# Nanobody substitutions against a SiaC family protein

The starting design is a 118-residue nanobody directed at a SiaC family regulatory phosphoprotein domain-containing protein from Cytophagales. All structures and binding outcomes here are computed, and none has been measured.

Target: MNSLYIDKETYTPFIHFNTTNNHFQISGESSSEDSNNFYNPVLTWLDNYLANDRRSIKFDIYISYYNTHSSQVVFQILDKMNSHAMKQHVSVDVNWHVGILDVDMKEDGEDFKEDFTALKFNILETQEA

Starting nanobody: EVQLQASGGGLVQPGGSLRLSCAASGITSGIDLMSWYRQAPGKQREVVATIFSDGSIYYQDSVEGRFTISRDMAKNTVYLQMNSLKPEDTAVYFCNALRVTGSTANYWGQGTQVTVSS

Structure prediction before any mutation:
């Protein structure tokens, strides 16, 4: 299955789900008003990939900001990952990267960690210059 | 205008067979995969079978050996032959086509009801 690669745009993040090494990345801002159209191919890609793949996944998330709809989609992505970890008995390591001053994103990361207990969910803080 | 037209659903007894069709129109660019999904009442939609552009095929474990996905490239049509049907196969079945090479595109057909009961 081909890797999913989406260039960053002003209101949509960079996405690279690399099928060679099973390293998945989302980075940037997710604030588009048309986020359904952006994320629906991502969710469909995940459905097909996770159905076929049995290897461990490393998932790095560097979201600097997201609107309400994007946060709901992130929840759906993590729910698919959590179900995959339970069903296939594979390790899914999620690294939630936040700026040390970003209290709101830290709180969201803690909430996701509590919701998705089958994931190895790590909250990693980045020191600001 | 892109359309995926799913058909072939119906009511059948356990052990019976159905053949679903998904005719695609308006797709002129490459498609990376075409899939059948199903959604049972109160459950999340799940992928059942996928045929990839290179001809490789995936089946969900619960249907492997009973269902066969195939395509007719001349008609841009994907089929799902469903044999030895069980009550747990009861769901709305959807076809999907996805492109991720180049620009992304994701197309969904309307569902077709499959009901397996005595």
């Amino acid at each position: 299955m081909n890797s999913l690669y989406i260039d960053k745009e002003t209101y949509t993040p960079f996405i690279h789900f690399n099928t060679t090494n099973n390293h998945f990345q989302i980075s940037g801002e997710s604030s588009s008003e048309d986020s359904n159209n952006f994320y629906n191919p991502v969710l469909t890609w995940l459905d097909n990939y996770l159905a076929n793949d049995r290897r461990s996944i490393k998932f790095d998330i560097y979201i600097s900001y997201y609107n309400t709809h994007s946060s709901q989609v992130v929840f759906q992505i993590l729910d698919k990952m959590n179900s995959h970890a339970m069903k296939q008995h594979v390790s899914v390591d999620v690294n939630w990267h936040v700026g040390i001053l970003d209290v709101d994103m830290k709180e969201d990361g803690e909430d996701f960690k509590e919701d998705f207990t089958a994931l190895k969910f790590n909250i990693l803080e980045t020191q600001e210059a | 205008e892109v359309q995926l037209q799913a058909s072939g659903g119906g009511l059948v007894q356990p052990g019976g067979s159905l053949r679903l069709s998904c005719a695609a129109s308006g797709i002129t660019s490459g498609i990376d995969l075409m899939s059948w999904y199903r959604q049972a009442p109160g459950k999340q939609r799940e992928v059942v079978a996928t045929i990839f552009s290179d001809g490789s095929i995936y089946y969900q474990d619960s249907v492997e050996g009973r269902f066969t996905i195939s395509r007719d490239m001349a008609k841009n049509t994907v089929y799902l032959q469903m044999n030895s049907l069980k009550p747990e196969d009861t769901a709305v079945y959807f076809c999907n086509a996805l492109r991720v090479t180049g620009s992304t595109a994701n197309y969904w057909g309307q569902g077709t009801q499959v009901t397996v009961s005595s």

Numbering runs sequentially along each chain, without an antibody scheme.

The nanobody sits against a helical face of the target and its N-terminal segment. In CDR3, Leu98, Val100, Thr104 and Asn106 cover target Leu4, Ile6, Pro41, Thr44 and Trp45. Binder Ser35, Tyr37 and Thr50 hydrogen-bond to target Asn48, while binder Asp32 and Thr101 bond to target Asn2.

Each mutant is made from, and compared with, the incumbent: the best design so far.

## Ser35Gly, Phe52Leu, Leu98Thr and Asn106Ser

Is this mutant worse at binding than the incumbent?

Prediction: Yes, far worse. No reliable pose emerges. The original residues touch target Asn48, Met1 and the Pro41 region, and every replacement is smaller. Lost coverage is plausible, but no single substitution can be blamed.

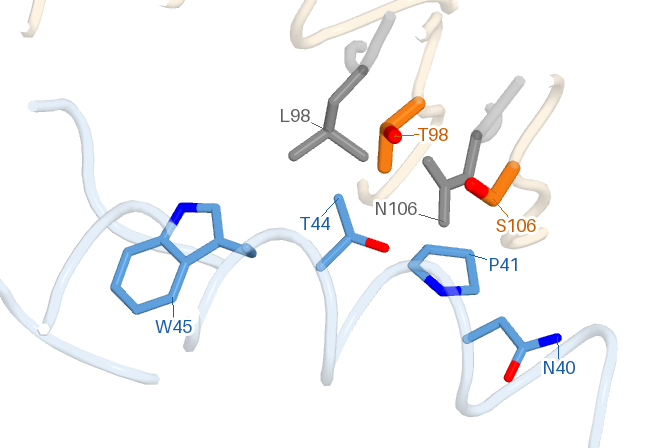
Asn106Ser and Leu98Thr beside target Asn40, Pro41, Thr44 and Trp45, with old side chains gray, new ones orange and target residues blue. Only one of the repeated predictions is pictured each time, with dashes for its possible hydrogen bonds; the text goes by what most predictions agree on, which may be fewer bonds.

## Thr28Val, Tyr58Gly, Leu98Gln and Asn106Asp

Would these substitutions make the binder better?

Prediction: Probably not; it looks far worse, and its placement is uncertain. Thr28 has no steady contact to lose, but glycine removes the CDR2 ring lying against target Ala51 and Asn52. Meanwhile, polarity and charge arrive near target Pro41.

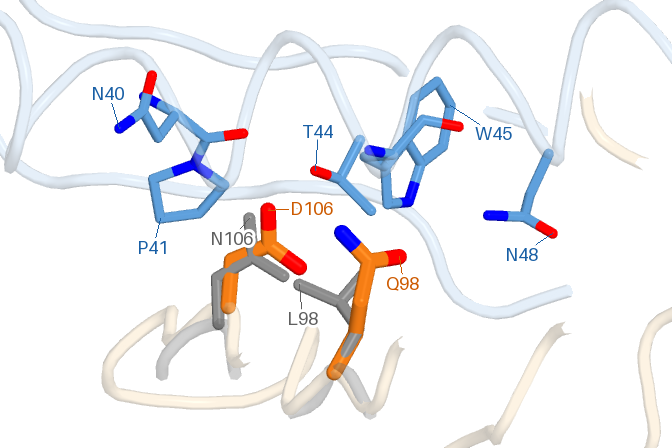
Leu98Gln and Asn106Asp, overlaid on the earlier pose, near target Asn40, Pro41, Thr44 and Trp45.

## Asn106His

Where does Asn106His land relative to the incumbent?

Prediction: Far below it, without a dependable pose. Asparagine at this CDR3 position rests on target Pro41 and hydrogen-bonds to target Thr44 and the Asn40 backbone. A rigid imidazole ring may be too bulky so close to the helix.

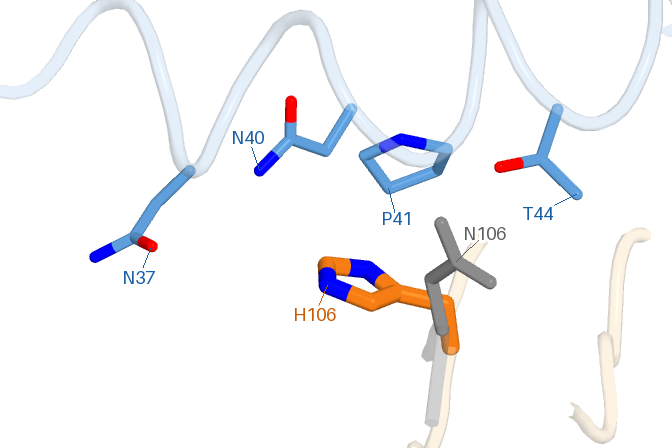
Asn106His near target Asn40, Pro41 and Thr44.

## Ser35Gly, Tyr58Trp, Asn96Lys and Asn106Lys

Should this be considered a gain-of-binding mutant?

Prediction: No, it loses heavily and finds no convincing pose. Glycine cannot supply Ser35's bond to target Asn48, and tryptophan enlarges the ring by target Asn52. Long, charged lysines replace compact amides near target Thr44, which Asn96 only grazes. Any of these could contribute.

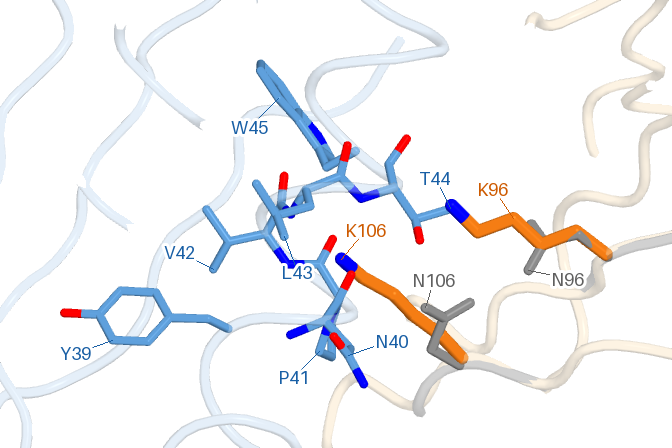
Asn106Lys and Asn96Lys, overlaid on the earlier pose, near target Asn40, Pro41 and Thr44.

## Leu98Gln

What does Leu98Gln alone do to binding?

Prediction: Binding becomes much weaker, and the pose is unresolved. Leu98 nestles against target Pro41, Thr44 and Trp45. This largely nonpolar patch probably offers a buried amide too little to compensate for shedding its water.

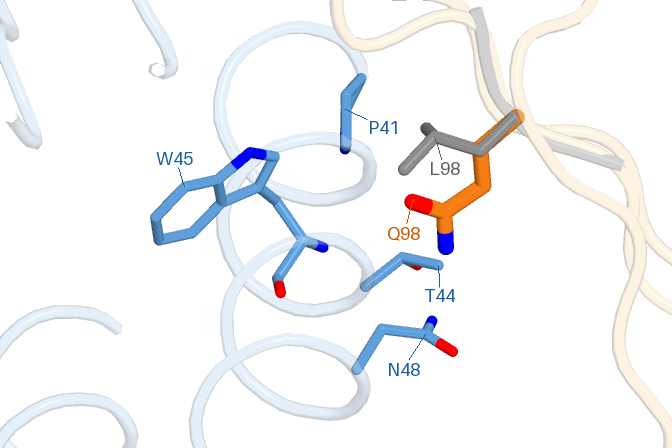
Leu98Gln, overlaid on the earlier pose, near target Pro41, Thr44 and Trp45.

## Thr104Ile

Is Thr104Ile worse at binding than the incumbent?

Prediction: No, it is better, and becomes the incumbent. This CDR3 position touches target Ile6 and Pro41 both before and after. Trading a hydroxyl for hydrocarbon likely suits those nonpolar neighbours. Elsewhere, binder Phe52 gains contact with target Asn52.

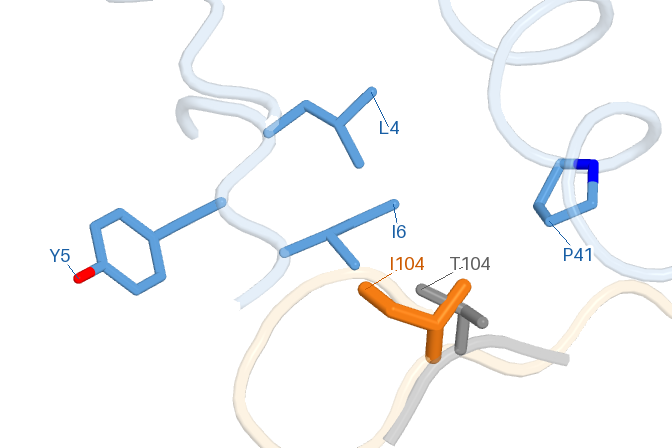
Thr104Ile beside target Leu4, Ile6 and Pro41.

## Leu33Met

Would Leu33Met make the binder better?

Prediction: Probably not; it looks worse. In CDR1, both leucine and methionine lie against target Met1 and Asn48, so the contacts do not explain the decline. Leucine's particular shape may matter.

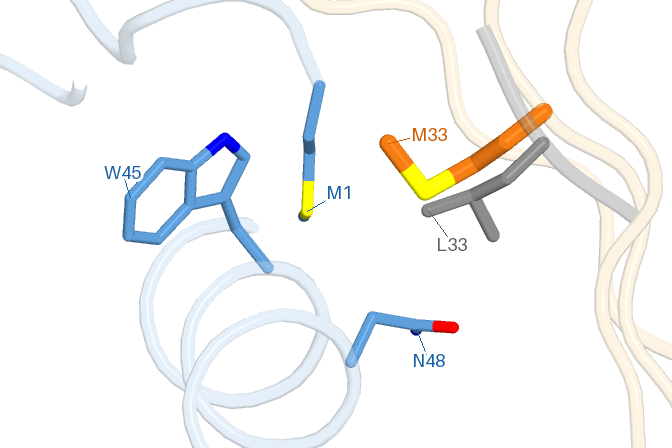
Leu33Met beside target Met1, Trp45 and Asn48.

## Leu33Arg, Tyr58Glu, Asn96Thr and Leu98Lys

Where does this mutant land relative to the incumbent?

Prediction: Far below it, with no trustworthy placement. Charges replace the leucines that meet target Met1, Asn48 and Trp45, and the tyrosine by target Ala51. Burying them is probably costly, although their effects cannot be separated from each other or from Asn96Thr.

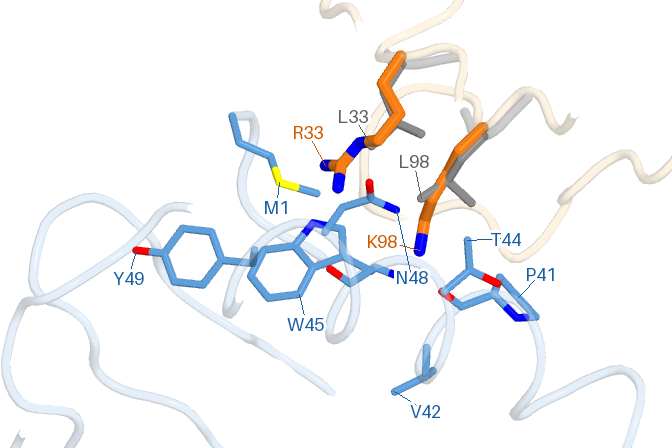
Leu98Lys and Leu33Arg, overlaid on the earlier pose, near target Met1, Pro41, Trp45 and Asn48.

## Leu33Ile

Should Leu33Ile be considered a gain-of-binding mutant?

Prediction: No, it loses a great deal. Isoleucine still touches target Met1 and Asn48, leaving the drop unexplained by contacts. It matches leucine in size but branches nearer the backbone, again suggesting that shape matters here.

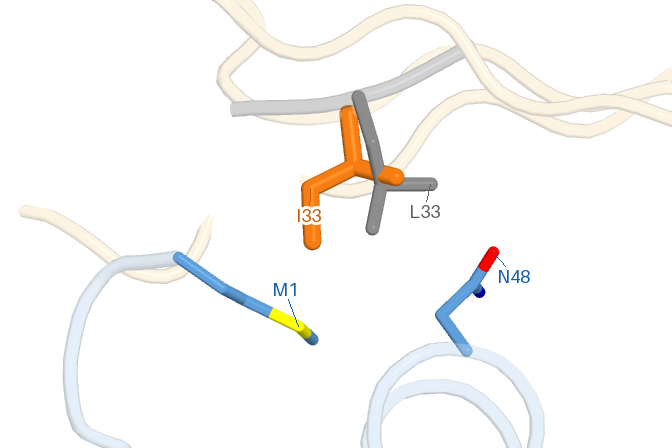
Leu33Ile beside target Met1 and Asn48.

## Asp32Asn

What consequence does Asp32Asn have for binding?

Prediction: Binding becomes much weaker. The CDR1 aspartate hydrogen-bonds to target Asn2, whereas asparagine only brushes it. Binder Thr101 also loses its bond to that residue. Removing the charge may unsettle how these loops meet the target's N-terminus.

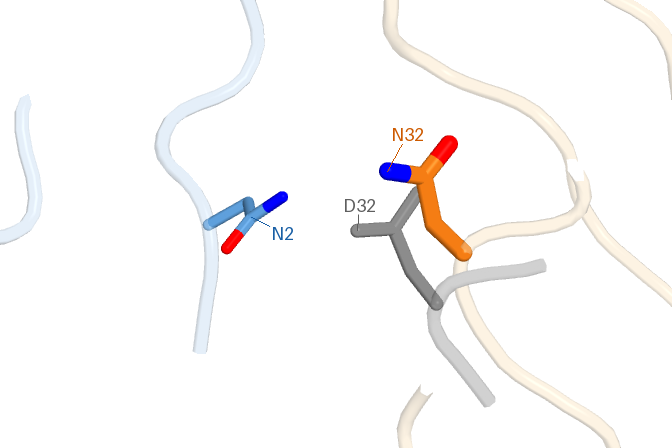
Asp32Asn beside target Asn2.

## Leu98Phe

Is Leu98Phe worse at binding than the incumbent?

Prediction: Yes, much worse, and no pose is well supported. Phenylalanine keeps the position hydrophobic, but its broad ring may not fit where leucine meets target Pro41, Thr44 and Trp45. Hydrophobicity alone seems insufficient.

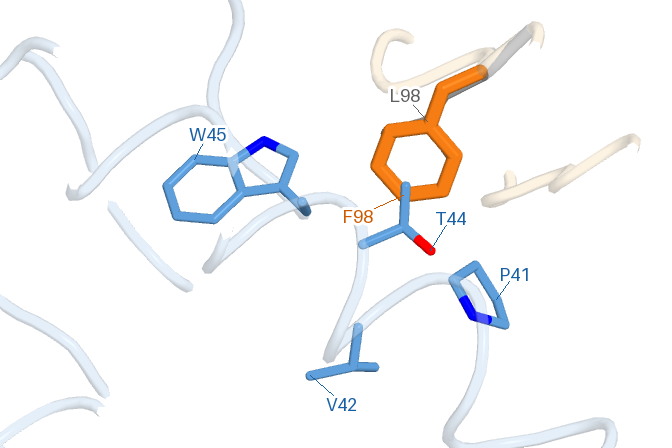
Leu98Phe, overlaid on the earlier pose, near target Pro41, Thr44 and Trp45.

## Ile104Tyr

Would Ile104Tyr make the binder better?

Prediction: Probably not; it looks far worse and cannot be placed reliably. The space by target Ile6 and Pro41 accommodates threonine and isoleucine, so a long aromatic side chain likely overfills it.

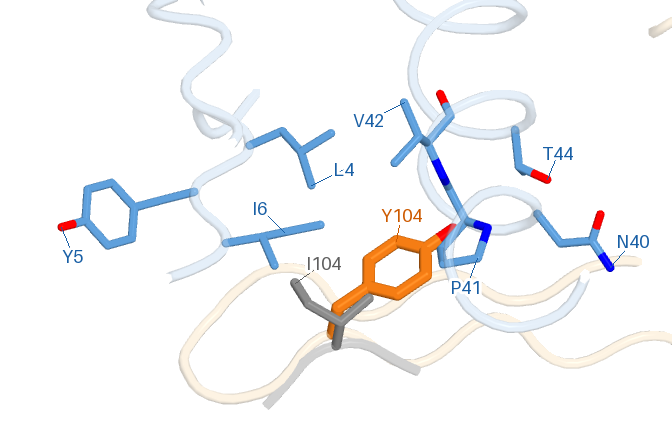
Ile104Tyr, overlaid on the earlier pose, near target Leu4, Ile6 and Pro41.

## Thr28Ile, Tyr58Ile, Val100Asn and Asn106Ser

Where does this mutant land relative to the incumbent?

Prediction: Above it, so all four substitutions carry forward. Asn100 exchanges valine's packing on target Leu4 and Trp45 for a hydrogen bond to the target Ser3 backbone. Binder Ile104 now reaches Leu4 and Trp45 instead. Ser106 keeps target Pro41 but gives up asparagine's hydrogen bonds. Ile58 touches target Asn52 but not Ala51, and position 28 still has no steady partner.

Binder Asp32 and Tyr37 lose their bonds to target Asn2 and Asn48, respectively, and binder Phe52 leaves target Asn52. Those contacts are evidently dispensable in this setting. The rearranged CDR3 may compensate, but no substitution can take individual credit.

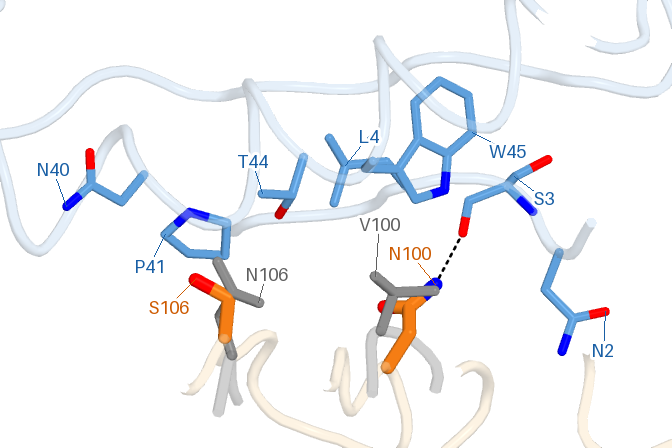
Val100Asn and Asn106Ser beside target Ser3, Leu4, Pro41, Thr44 and Trp45.

## Phe52Tyr, Ile58Phe, Leu98Glu and Ser106Met

Should this be considered a gain-of-binding mutant?

Prediction: No, it loses badly, with no settled pose. Side chains grow beside target Met1, Asn52 and Pro41, and a carboxylate replaces the leucine on target Trp45. That charge is a likely culprit given the other results at 98, though it is not tested alone.

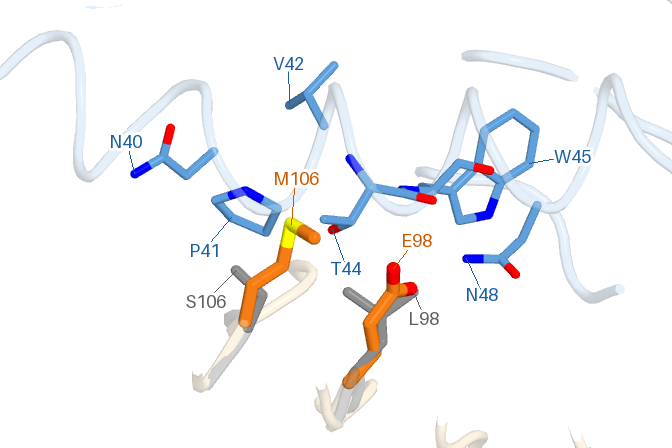
Leu98Glu and Ser106Met, overlaid on the earlier pose, near target Asn40, Pro41 and Trp45.

## Leu33His

What consequence does Leu33His have for binding?

Prediction: Binding becomes far weaker, and the placement is doubtful. The incumbent's Leu33 rests against target Asn48. A flat, polar ring probably reproduces its fit poorly, at a position where even nonpolar replacements fall short.

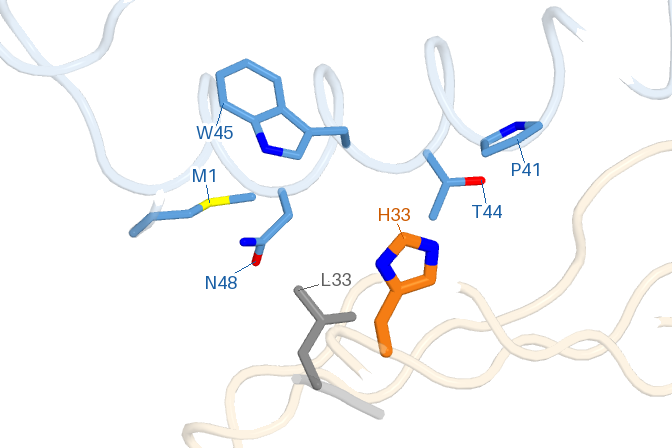
Leu33His near target Met1, Trp45 and Asn48.

## Ser35Met, Phe52Glu, Leu98Phe and Ser106Tyr

Is this mutant worse at binding than the incumbent?

Prediction: Yes, far worse. The nanobody adopts a different pose, and these positions leave target Asn48, Met1, Pro41 and Trp45. Met35 now meets target Gln72, and Glu52 grazes target His69. Phe98 lies on target Ser71, Gln72 and Phe75, while Tyr106 touches Phe75 and bonds to target Asp115. The added bulk may exclude the original fit, and the new contacts apparently do not compensate.

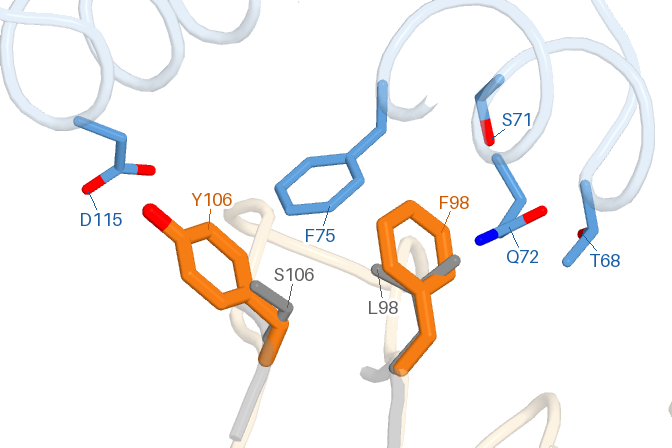
Leu98Phe and Ser106Tyr near target Ser71, Gln72, Phe75 and Asp115, with the old binder overlaid on the new pose.

## Ile104Val

Would Ile104Val make the binder better?

Prediction: Probably, yes, and it becomes the incumbent. Valine retains target Leu4, Ile6 and Pro41 while relinquishing Trp45. Binder Ser106 gains contact with target Asn40 and a hydrogen bond to target Thr44. Removing a carbon may let CDR3 settle more closely while keeping the position nonpolar.

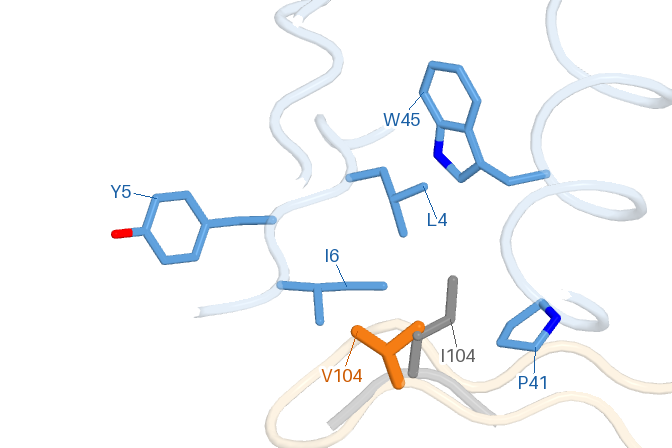
Ile104Val beside target Leu4, Ile6, Pro41 and Trp45.

## The resulting design

The best design carries Thr28Ile, Tyr58Ile, Val100Asn, Thr104Val and Asn106Ser. It is predicted to bind far better than the start, with a confidently modelled interface.

Final nanobody: EVQLQASGGGLVQPGGSLRLSCAASGIISGIDLMSWYRQAPGKQREVVATIFSDGSIIYQDSVEGRFTISRDMAKNTVYLQMNSLKPEDTAVYFCNALRNTGSVASYWGQGTQVTVSS

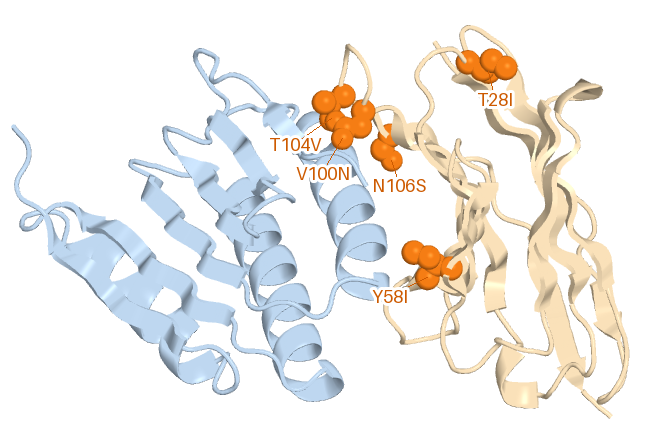
The final complex, with target pale blue, binder pale orange and side chains that differ from the start as orange spheres.

## What the target wants

The predictions favor compact aliphatic side chains over the target's Leu4, Ile6, Pro41 and Trp45. That means leucine at binder position 98 and valine at 104, with isoleucine also serving at 104. Leucine at 33, against target Asn48, outperforms every replacement tried.

Polar contacts surround this patch. Binder Ser35 and Thr50 bond to target Asn48, Tyr37 to target Asp47, Ser106 to target Thr44, and Asn100 to the backbone of target Asn2 and Ser3. Binder Phe52 and Ile58 cover target Met1 and Asn52. Most of these roles are not tested individually.

The predictions argue against rings at 33, 98, 104 and 106, polar or charged residues at 98, and asparagine at 32. Across this surface, they favor close fit over added bulk.